Edits to an antibody Fv against a K-box domain-containing protein

The target was a K-box domain-containing protein from Aegilops tauschii subsp. strangulata, possibly a single domain of it.

Target sequence: MLVIPELEQEVKLQSESKSTRKELRHLRMERDSVEDTIHRLEWSLQFEDLTENEKGKLLSEHDNLLQKLKGIRCLLRDAQMQHHQKFHKVWGQLMKTGYQNSRFAHQVMYL

Starting Fv, numbered sequentially along each chain: VH: QVQLVQSGAEVKKPGASVKVSCKASGYSLTYYEMVWVRQAPGQGLEWMGDLNPRVGKAFYSENFKGRVTMTRDTSTSTVYMELSSLRSEDTAVYYCARFDDDDDALDHWGQGTLVTVSS VL: DIQMTQSPSSLSASVGDRVTITCQASQDIAKFLSWYQQKPGKAPKLLIYYTDNLEDGVPSRFSGSGSGQDYTLTISSLQPEDFATYYCLQLRFLPSTFGQGTKLEIK

In silico complex, binder last:
């Protein structure tokens, strides 16, 4: 008989943790893409010979990207906080009941 | 196209150290854990440890008890495995492999690095 | 540590045969098991992840099943290119542990 309540709860939490890890990975990829674009725009503003019209367009886009980056950083922080809240109470139980060697326990420590 | 390219074969004397590199391309190194696995000649696969390259933390097999260190350099998209106090039984092919925690599997492997320990 | 016991350790079979390789874990690994194929001089290649999911590019003659402590890799119609050593890997517990391997010889 395979079914143990703590095992079923751990499997459910692992599935939910995968969803959280996937969301975090996506947000980090989006953040990195936006940061790279900002870096390229800043290089153009500093070193390229731009008309006043071209410079104005790049400055406006730069401002929009900074706002977007701020939003992504907030979403990242919120997702990490929600993960910590959700899994906080189960960490103590996992460590006490012999699941301390679980790959899941290790993975959630470093989200 | 994910690719893991490892450093070349090495010949070492007992008591020396070896540091094997694994360069990742086709994805950002920090998004997945990296596993090191070795295989002695004619033998099976042996798990050595996992590295989380985003935070630089690793979990090591007790079989190597303080002789193994796993590190990364995110600016060069490279992870490293260093094995110290080498013995002849450390002669093996050493692999890096990417851990995909969506699928719970080692989905991409490096080509392997032969480390020969001989006097 | 979780002990993974593969059976058989070696096997000879003919092209077209149905082949079954098993792994038994010393504890319940909750389907966190993957299968790998390794040909001489090559790195292992992922075949099956999370017990029964076929990796992209792997022929449909490969399948996996199991739960709890008992897991199976099946090749439904053996082909000459399936000559290799097969490994299971449990990924529920640290340290992660491989089975000792099953060498499959054709003919």
């Amino acid at each position: 008989m395979l079914v143990i309540p703590e095992l079923e709860q751990e499997v459910k939490l692992q599935s939910e943790s995968k969803s959280t890890r996937k969301e975090l990975r996506h947000l980090r990829m989006e953040r990195d893409s936006v940061e790279d674009t900002i870096h390229r725009l800043e290089w153009s503003l500093q070193f390229e010979d731009l008309t006043e019209n071209e410079k104005g367009k790049l400055l406006s886009e730069h401002d929009n990207l900074l706002q977007k980056l701020k939003g992504i950083r907030c979403l990242l922080r919120d997702a990490q906080m929600q993960h910590h809240q959700k899994f906080h109470k189960v960490w103590g139980q996992l460590m006490k009941t012999g699941y301390q060697n679980s790959r899941f326990a290790h993975q959630v420590m470093y989200l | 196209q994910v690719q893991l390219v490892q450093s070349g074969a090495e010949v070492k004397k007992p008591g020396a150290s070896v540091k094997v590199s694994c360069k990742a391309s086709g994805y950002s190194l920090t998004y997945y854990e990296m596993v090191w696995v070795r295989q002695a000649p004619g033998q099976g696969l042996e798990w050595m440890g996992d590295l989380n390259p985003r935070v630089g933390k690793a979990f090591y097999s007790e079989n190597f008890k303080g002789r193994v260190t796993m590190t990364r350099d995110t600016s060069t998209s490279t992870v490293y495995m260093e094995l110290s106090s080498l013995r002849s039984e450390d002669t093996a092919v050493y692999y890096c492999a990417r851990f995909d925690d969506d699928d719970d599997a080692l989905d991409h492997w490096g080509q392997g690095t032969l480390v020969t320990v001989s006097s | 540590d979780i002990q993974m016991t593969q059976s058989p350790s070696s096997l000879s079979a003919s092209v077209g045969d149905r082949v079954t390789i098993t792994c038994q874990a010393s504890q319940d690994i909750a389907k966190f098991l993957s299968w790998y194929q390794q040909k001489p001089g090559k790195a292992p290649k992922l075949l099956i992840y999370y017990t029964d999911n076929l990796e992209d590019g792997v022929p449909s003659r490969f399948s996996g099943s199991g739960s709890g402590q008992d897991y199976t890799l099946t090749i439904s119609s053996l082909q000459p290119e399936d000559f290799a050593t097969y490994y299971c890997l449990q990924l529920r517990f640290l340290p992660s542990t491989f089975g000792q391997g099953t060498k499959l010889e054709i003919k």

All structures here were computed, and every statement about binding comes from a predicted score for the interface, not from a measurement.

The first candidate carried VL S96W, in CDR-L3, and its predicted affinity was lower than that of the starting design, which served as the template. The serine had hydrogen-bonded to target R103, whereas the tryptophan version could not be placed reliably on the target. R103 was closely surrounded by binder residues, so a large indole probably had no room there.

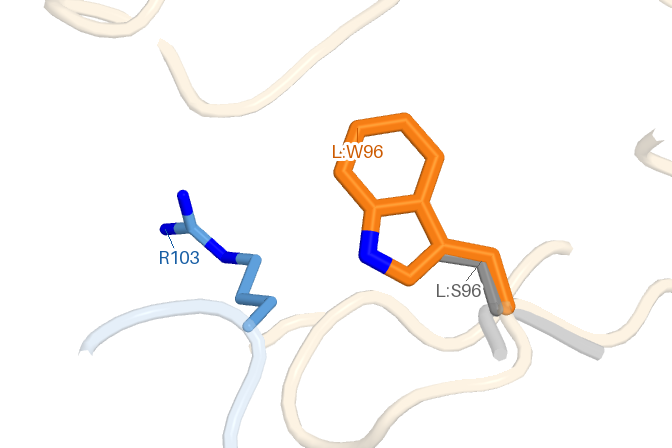
VL S96W beside target R103, with the old side chain in gray, the new one in orange and target residues in blue. Here and below, any dashes link polar atoms that lie close in one sampled model; only those that persist from model to model count as bonds in the text.

VH R54Y, in CDR-H2, was predicted to be damaging. The arginine had lain against target R28, despite their shared positive charge, and hydrogen-bonded to the backbone of target Y110 and L111. With tyrosine, the modelled complex was uncertain. Those backbone bonds may have been worth more than relief from the charge repulsion.

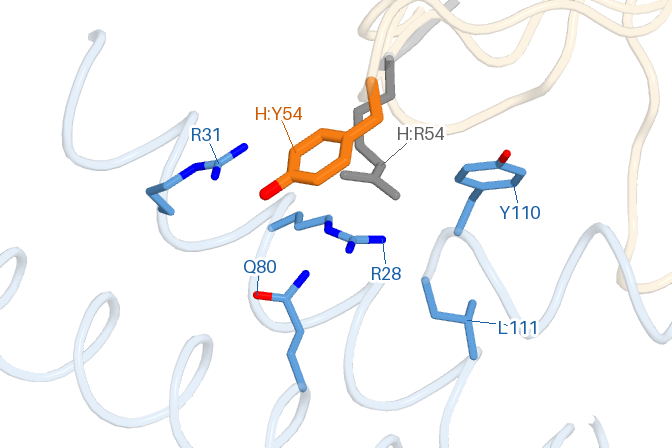
VH R54Y with target R28, R31, Q80, Y110 and L111.

A candidate with VH D50F, also in CDR-H2, was inferior by the score. The aspartate had formed a salt bridge with target R103, and no dependable binding mode emerged without it. Phenylalanine adds bulk and cannot neutralize an arginine, which suggested that this position needed a compact acid.

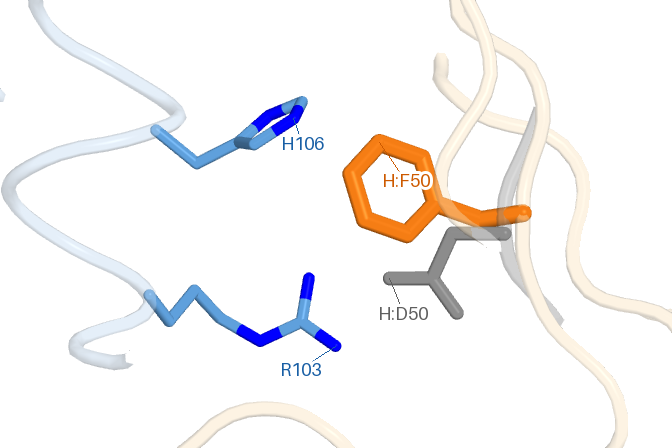
VH D50F near target R103 and H106.

VH Y31T in CDR-H1 and VL L94F in CDR-L3 came together and were predicted to be tolerated, scoring about level with the template, which was retained. Threonine kept the tyrosine's backbone hydrogen bond to target R25 and its packing against R25, R28 and M29. It lost the hydrogen bond to target D32, but VH S28 picked one up, perhaps in compensation. VL F94, like the leucine, made a main-chain hydrogen bond with target N101 and rested against R103 and H106.

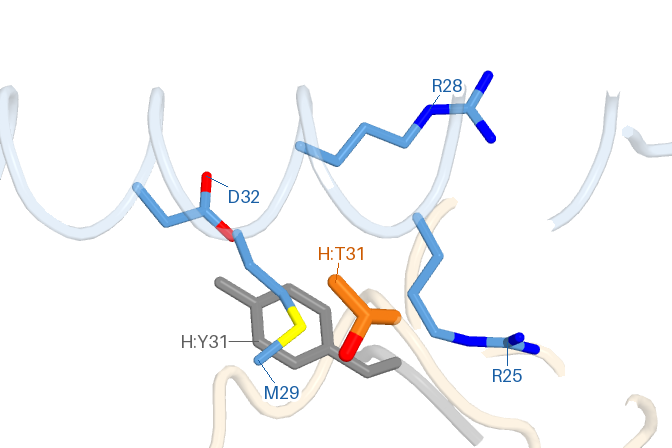
VH Y31T with target R25, R28, M29 and D32.

With VH A58T, in CDR-H2, predicted affinity was essentially unchanged, and the edit was not kept. Neither alanine nor threonine made lasting contact with the target. Elsewhere, VH D101 stopped packing against target R21, at no evident cost.

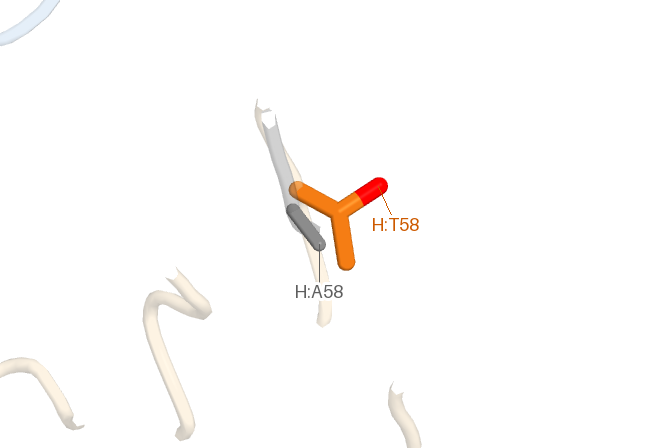
VH A58T, with no target residue near enough to be drawn.

Predicted affinity fell with VH R54G. Glycine removed the side chain that had reached target R28 and the backbone of Y110 and L111, and the model no longer settled on a trustworthy complex. Since both a ring and the absence of a side chain had scored lower, the arginine's long reach and hydrogen-bond donors seemed to matter.

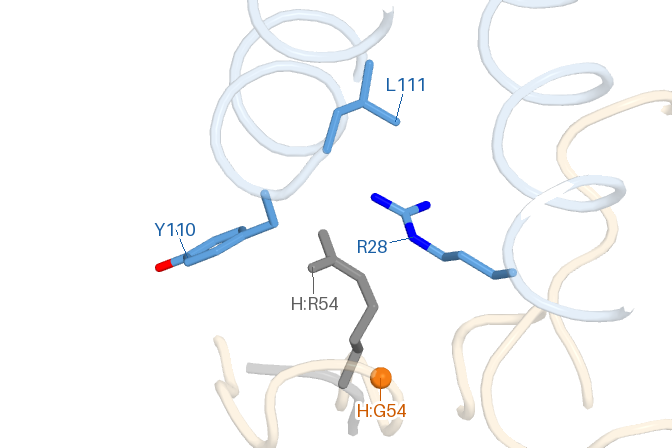
VH R54G with target R28, Y110 and L111.

VH D102Q, in CDR-H3, was predicted to be highly advantageous, and this candidate became the template. The aspartate had formed a salt bridge with target R25. Glutamine gave that up and engaged target K18, with hydrogen bonds involving both its own backbone and that of the lysine. VL F93 also gained packing against target Y99. The longer, neutral amide may have anchored the loop more precisely, while the neighboring VH D101 remained available to pair with R25.

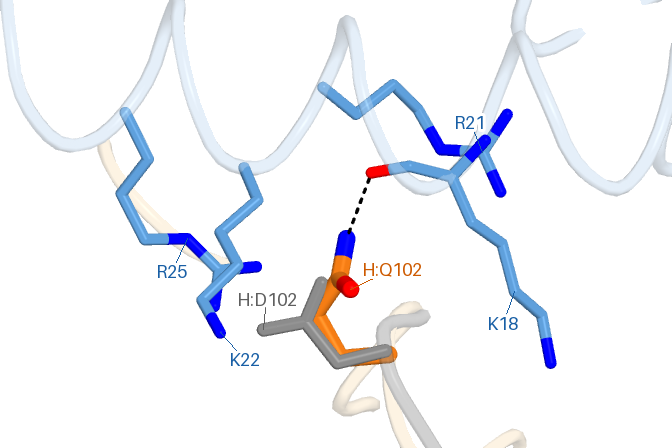
VH D102Q among target K18, R21, K22 and R25.

VH A105S, further along CDR-H3, was neutral by the score and was not carried forward. The position had no persistent target contact before or after, so the added hydroxyl apparently found nothing on the target to bond with.

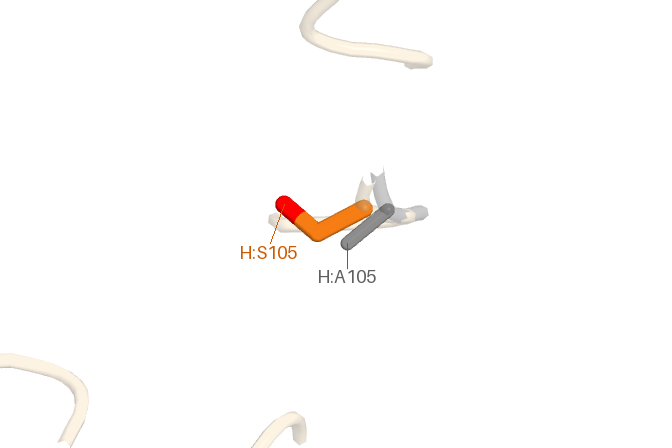
VH A105S, with no target residue within drawing range.

The pair VH D101Y and VL L91I, in CDR-H3 and CDR-L3, gave much lower predicted affinity. VH D101 had formed salt bridges with target R21 and R25, and VL L91 had hydrogen-bonded through its backbone to target R103. The candidate had no reliable docked structure. Losing the acid between these arginines was the likelier cause, although a β-branched isoleucine could also have disturbed its loop, and neither edit was tested alone.

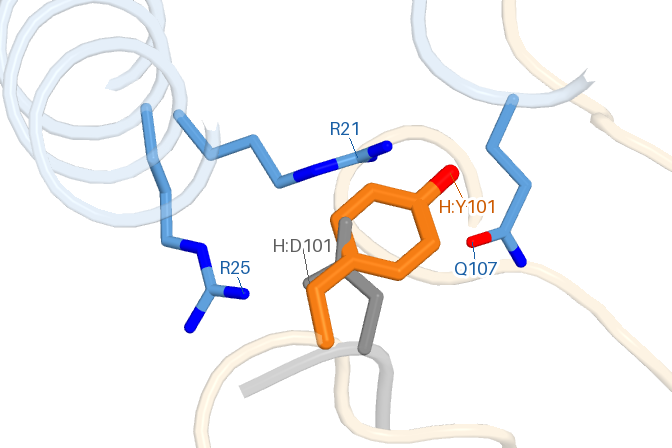
VH D101Y near target R21, R25 and Q107.

VH D100N in CDR-H3, combined with VL F32Q in CDR-L1, was superior by the score, and both edits entered the template. VH D100 had only grazed target R25, and the asparagine made no sustained contact. At VL 32, the phenylalanine's packing against target Q14 gave way to a hydrogen bond with it, a natural pairing between amides. VH Q102 also gained packing on target K18, while VL F93 lost its packing on Y99. The improvement could have come from the new bond, from reduced crowding of negative charge in CDR-H3, or from both.

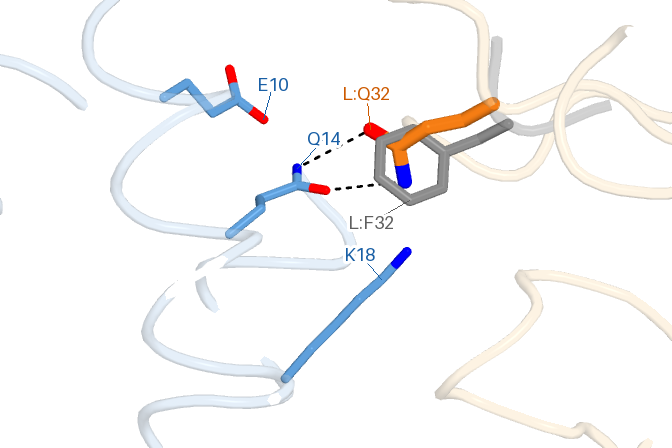
VL F32Q with target E10, Q14 and K18.

Predicted affinity was higher with VH L29V, in CDR-H1, and the template took on this edit. Neither residue held a contact with the target, and the only change noted elsewhere was the loss of a hydrogen bond from VL R92 to target Y99. The contacts did not explain the gain. This position usually faces inward, so valine may have adjusted how the loop sat.

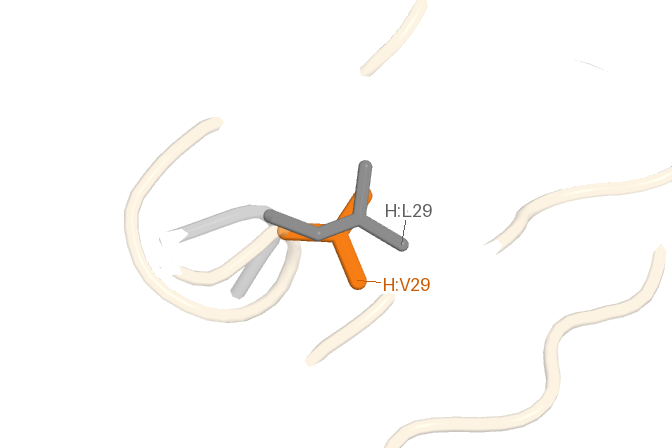
VH L29V, with no target residue close enough to show.

VH K57M, in CDR-H2, was predicted to be tolerated but brought no gain, so lysine stayed. Both side chains lay against target Y110. The contact therefore seemed to rely on a long, flexible chain more than on a positive charge.

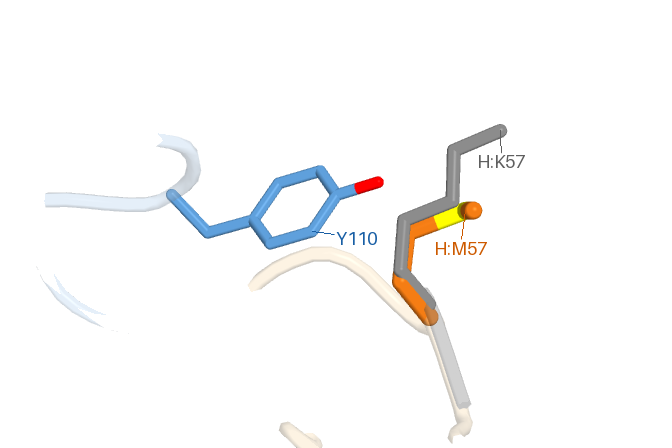
VH K57M beside target Y110.

A candidate combining VH R54Y with VH Q102D was far inferior by the score. Tyrosine still touched target R28 but lacked the arginine's hydrogen bond to the Y110 backbone. Aspartate regained the salt bridge with target R25 and packed against K22, while giving up the glutamine's hydrogen bonds and packing at K18. Their shares of the loss could not be separated, but the result agreed with the earlier single edits at both positions.

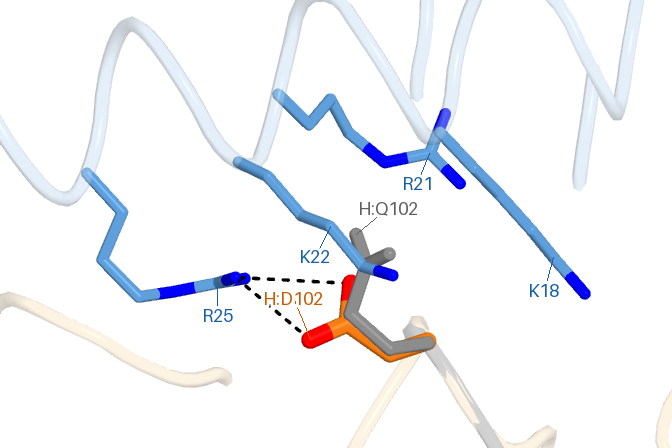
VH Q102D among target K18, R21, K22 and R25.

VH K57R left predicted affinity about where it was, and the template stood. Arginine rested on target Y110 just as lysine and methionine had, supporting the view that any of these long side chains could serve.

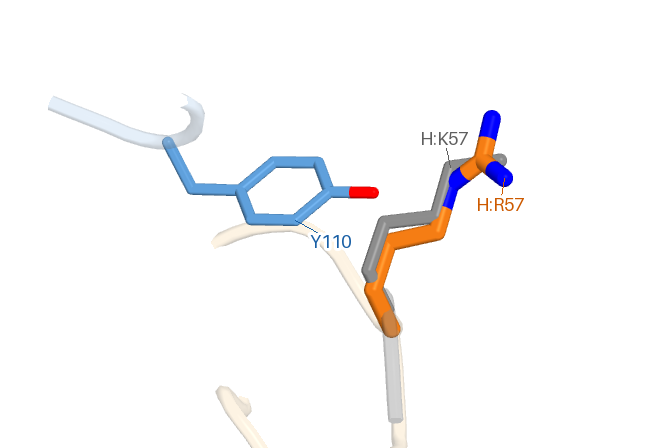
VH K57R next to target Y110.

VH Y31D together with VL Q32F was predicted to be damaging. The aspartate kept the backbone hydrogen bond and packing at target R25, but lost the tyrosine's packing against R28 and M29 and its hydrogen bond to target D32. VH Y32 also came away from R25. VL Q32 had been only marginally in touch with target Q14 in this template, and the restored phenylalanine packed against it. A short acid near target D32 plausibly fitted worse than tyrosine or threonine, although the VL edit may have contributed.

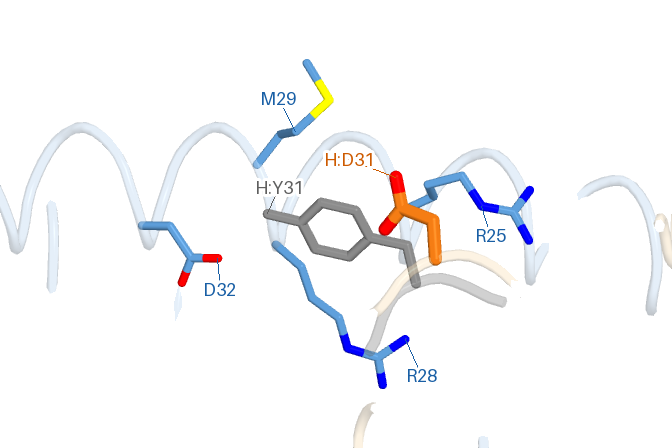
VH Y31D with target R25, R28, M29 and D32.

The best design overall carried VH L29V, VH D100N, VH D102Q and VL F32Q. Its predicted affinity was far higher than that of the starting design, and its interface was modelled with confidence.

Final Fv: VH: QVQLVQSGAEVKKPGASVKVSCKASGYSVTYYEMVWVRQAPGQGLEWMGDLNPRVGKAFYSENFKGRVTMTRDTSTSTVYMELSSLRSEDTAVYYCARFNDQDDALDHWGQGTLVTVSS VL: DIQMTQSPSSLSASVGDRVTITCQASQDIAKQLSWYQQKPGKAPKLLIYYTDNLEDGVPSRFSGSGSGQDYTLTISSLQPEDFATYYCLQLRFLPSTFGQGTKLEIK

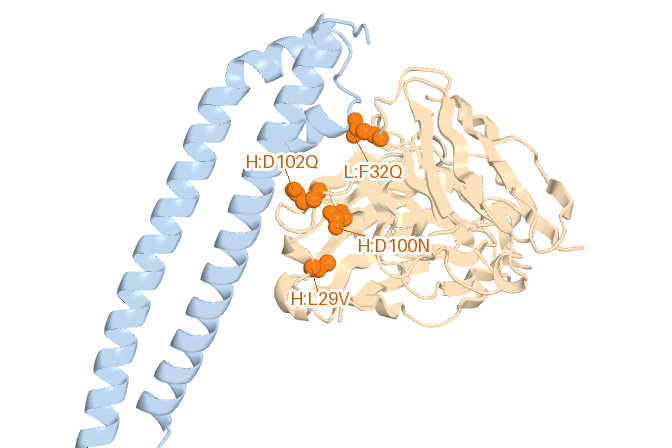
The whole final complex, with the target in pale blue, the binder in pale orange and side chains that differ from the start as orange spheres.

The predictions favored a binder that closely enclosed target R103. VH E33 and VH D50 supplied acids, VL S96 a small hydroxyl and VH F99 a packing surface, while VL L91 and R92 added backbone hydrogen bonds. Large aromatics at VH 50 or VL 96 were disfavored. Nearby, VL 94 bonded to the backbone of target N101 and appeared to accept either leucine or phenylalanine.

Along the basic helical face from target K18 to R28, the predictions favored well-placed acids over sheer negative charge. VH D101 paired with R21 and R25, and VH D104 with K18, but VH 102 did much better as a glutamine hydrogen-bonded to K18 than as another aspartate. VH 31 appeared best served by a neutral residue covering target R25, R28 and M29, either tyrosine or threonine. Aspartate at VH 31 and tyrosine at VH 101 both warranted caution, though each was tried only alongside another edit.

At target Y110, the predictions favored keeping arginine at VH 54 for its bond to the backbone, even with target R28 close by, and avoiding tyrosine or glycine there. VH 57 accepted lysine, methionine or arginine against the ring. Away from the main contacts, the preferred choices were valine at VH 29 and the pair of VH N100 and VL Q32, none of which held a firm target contact in the final model.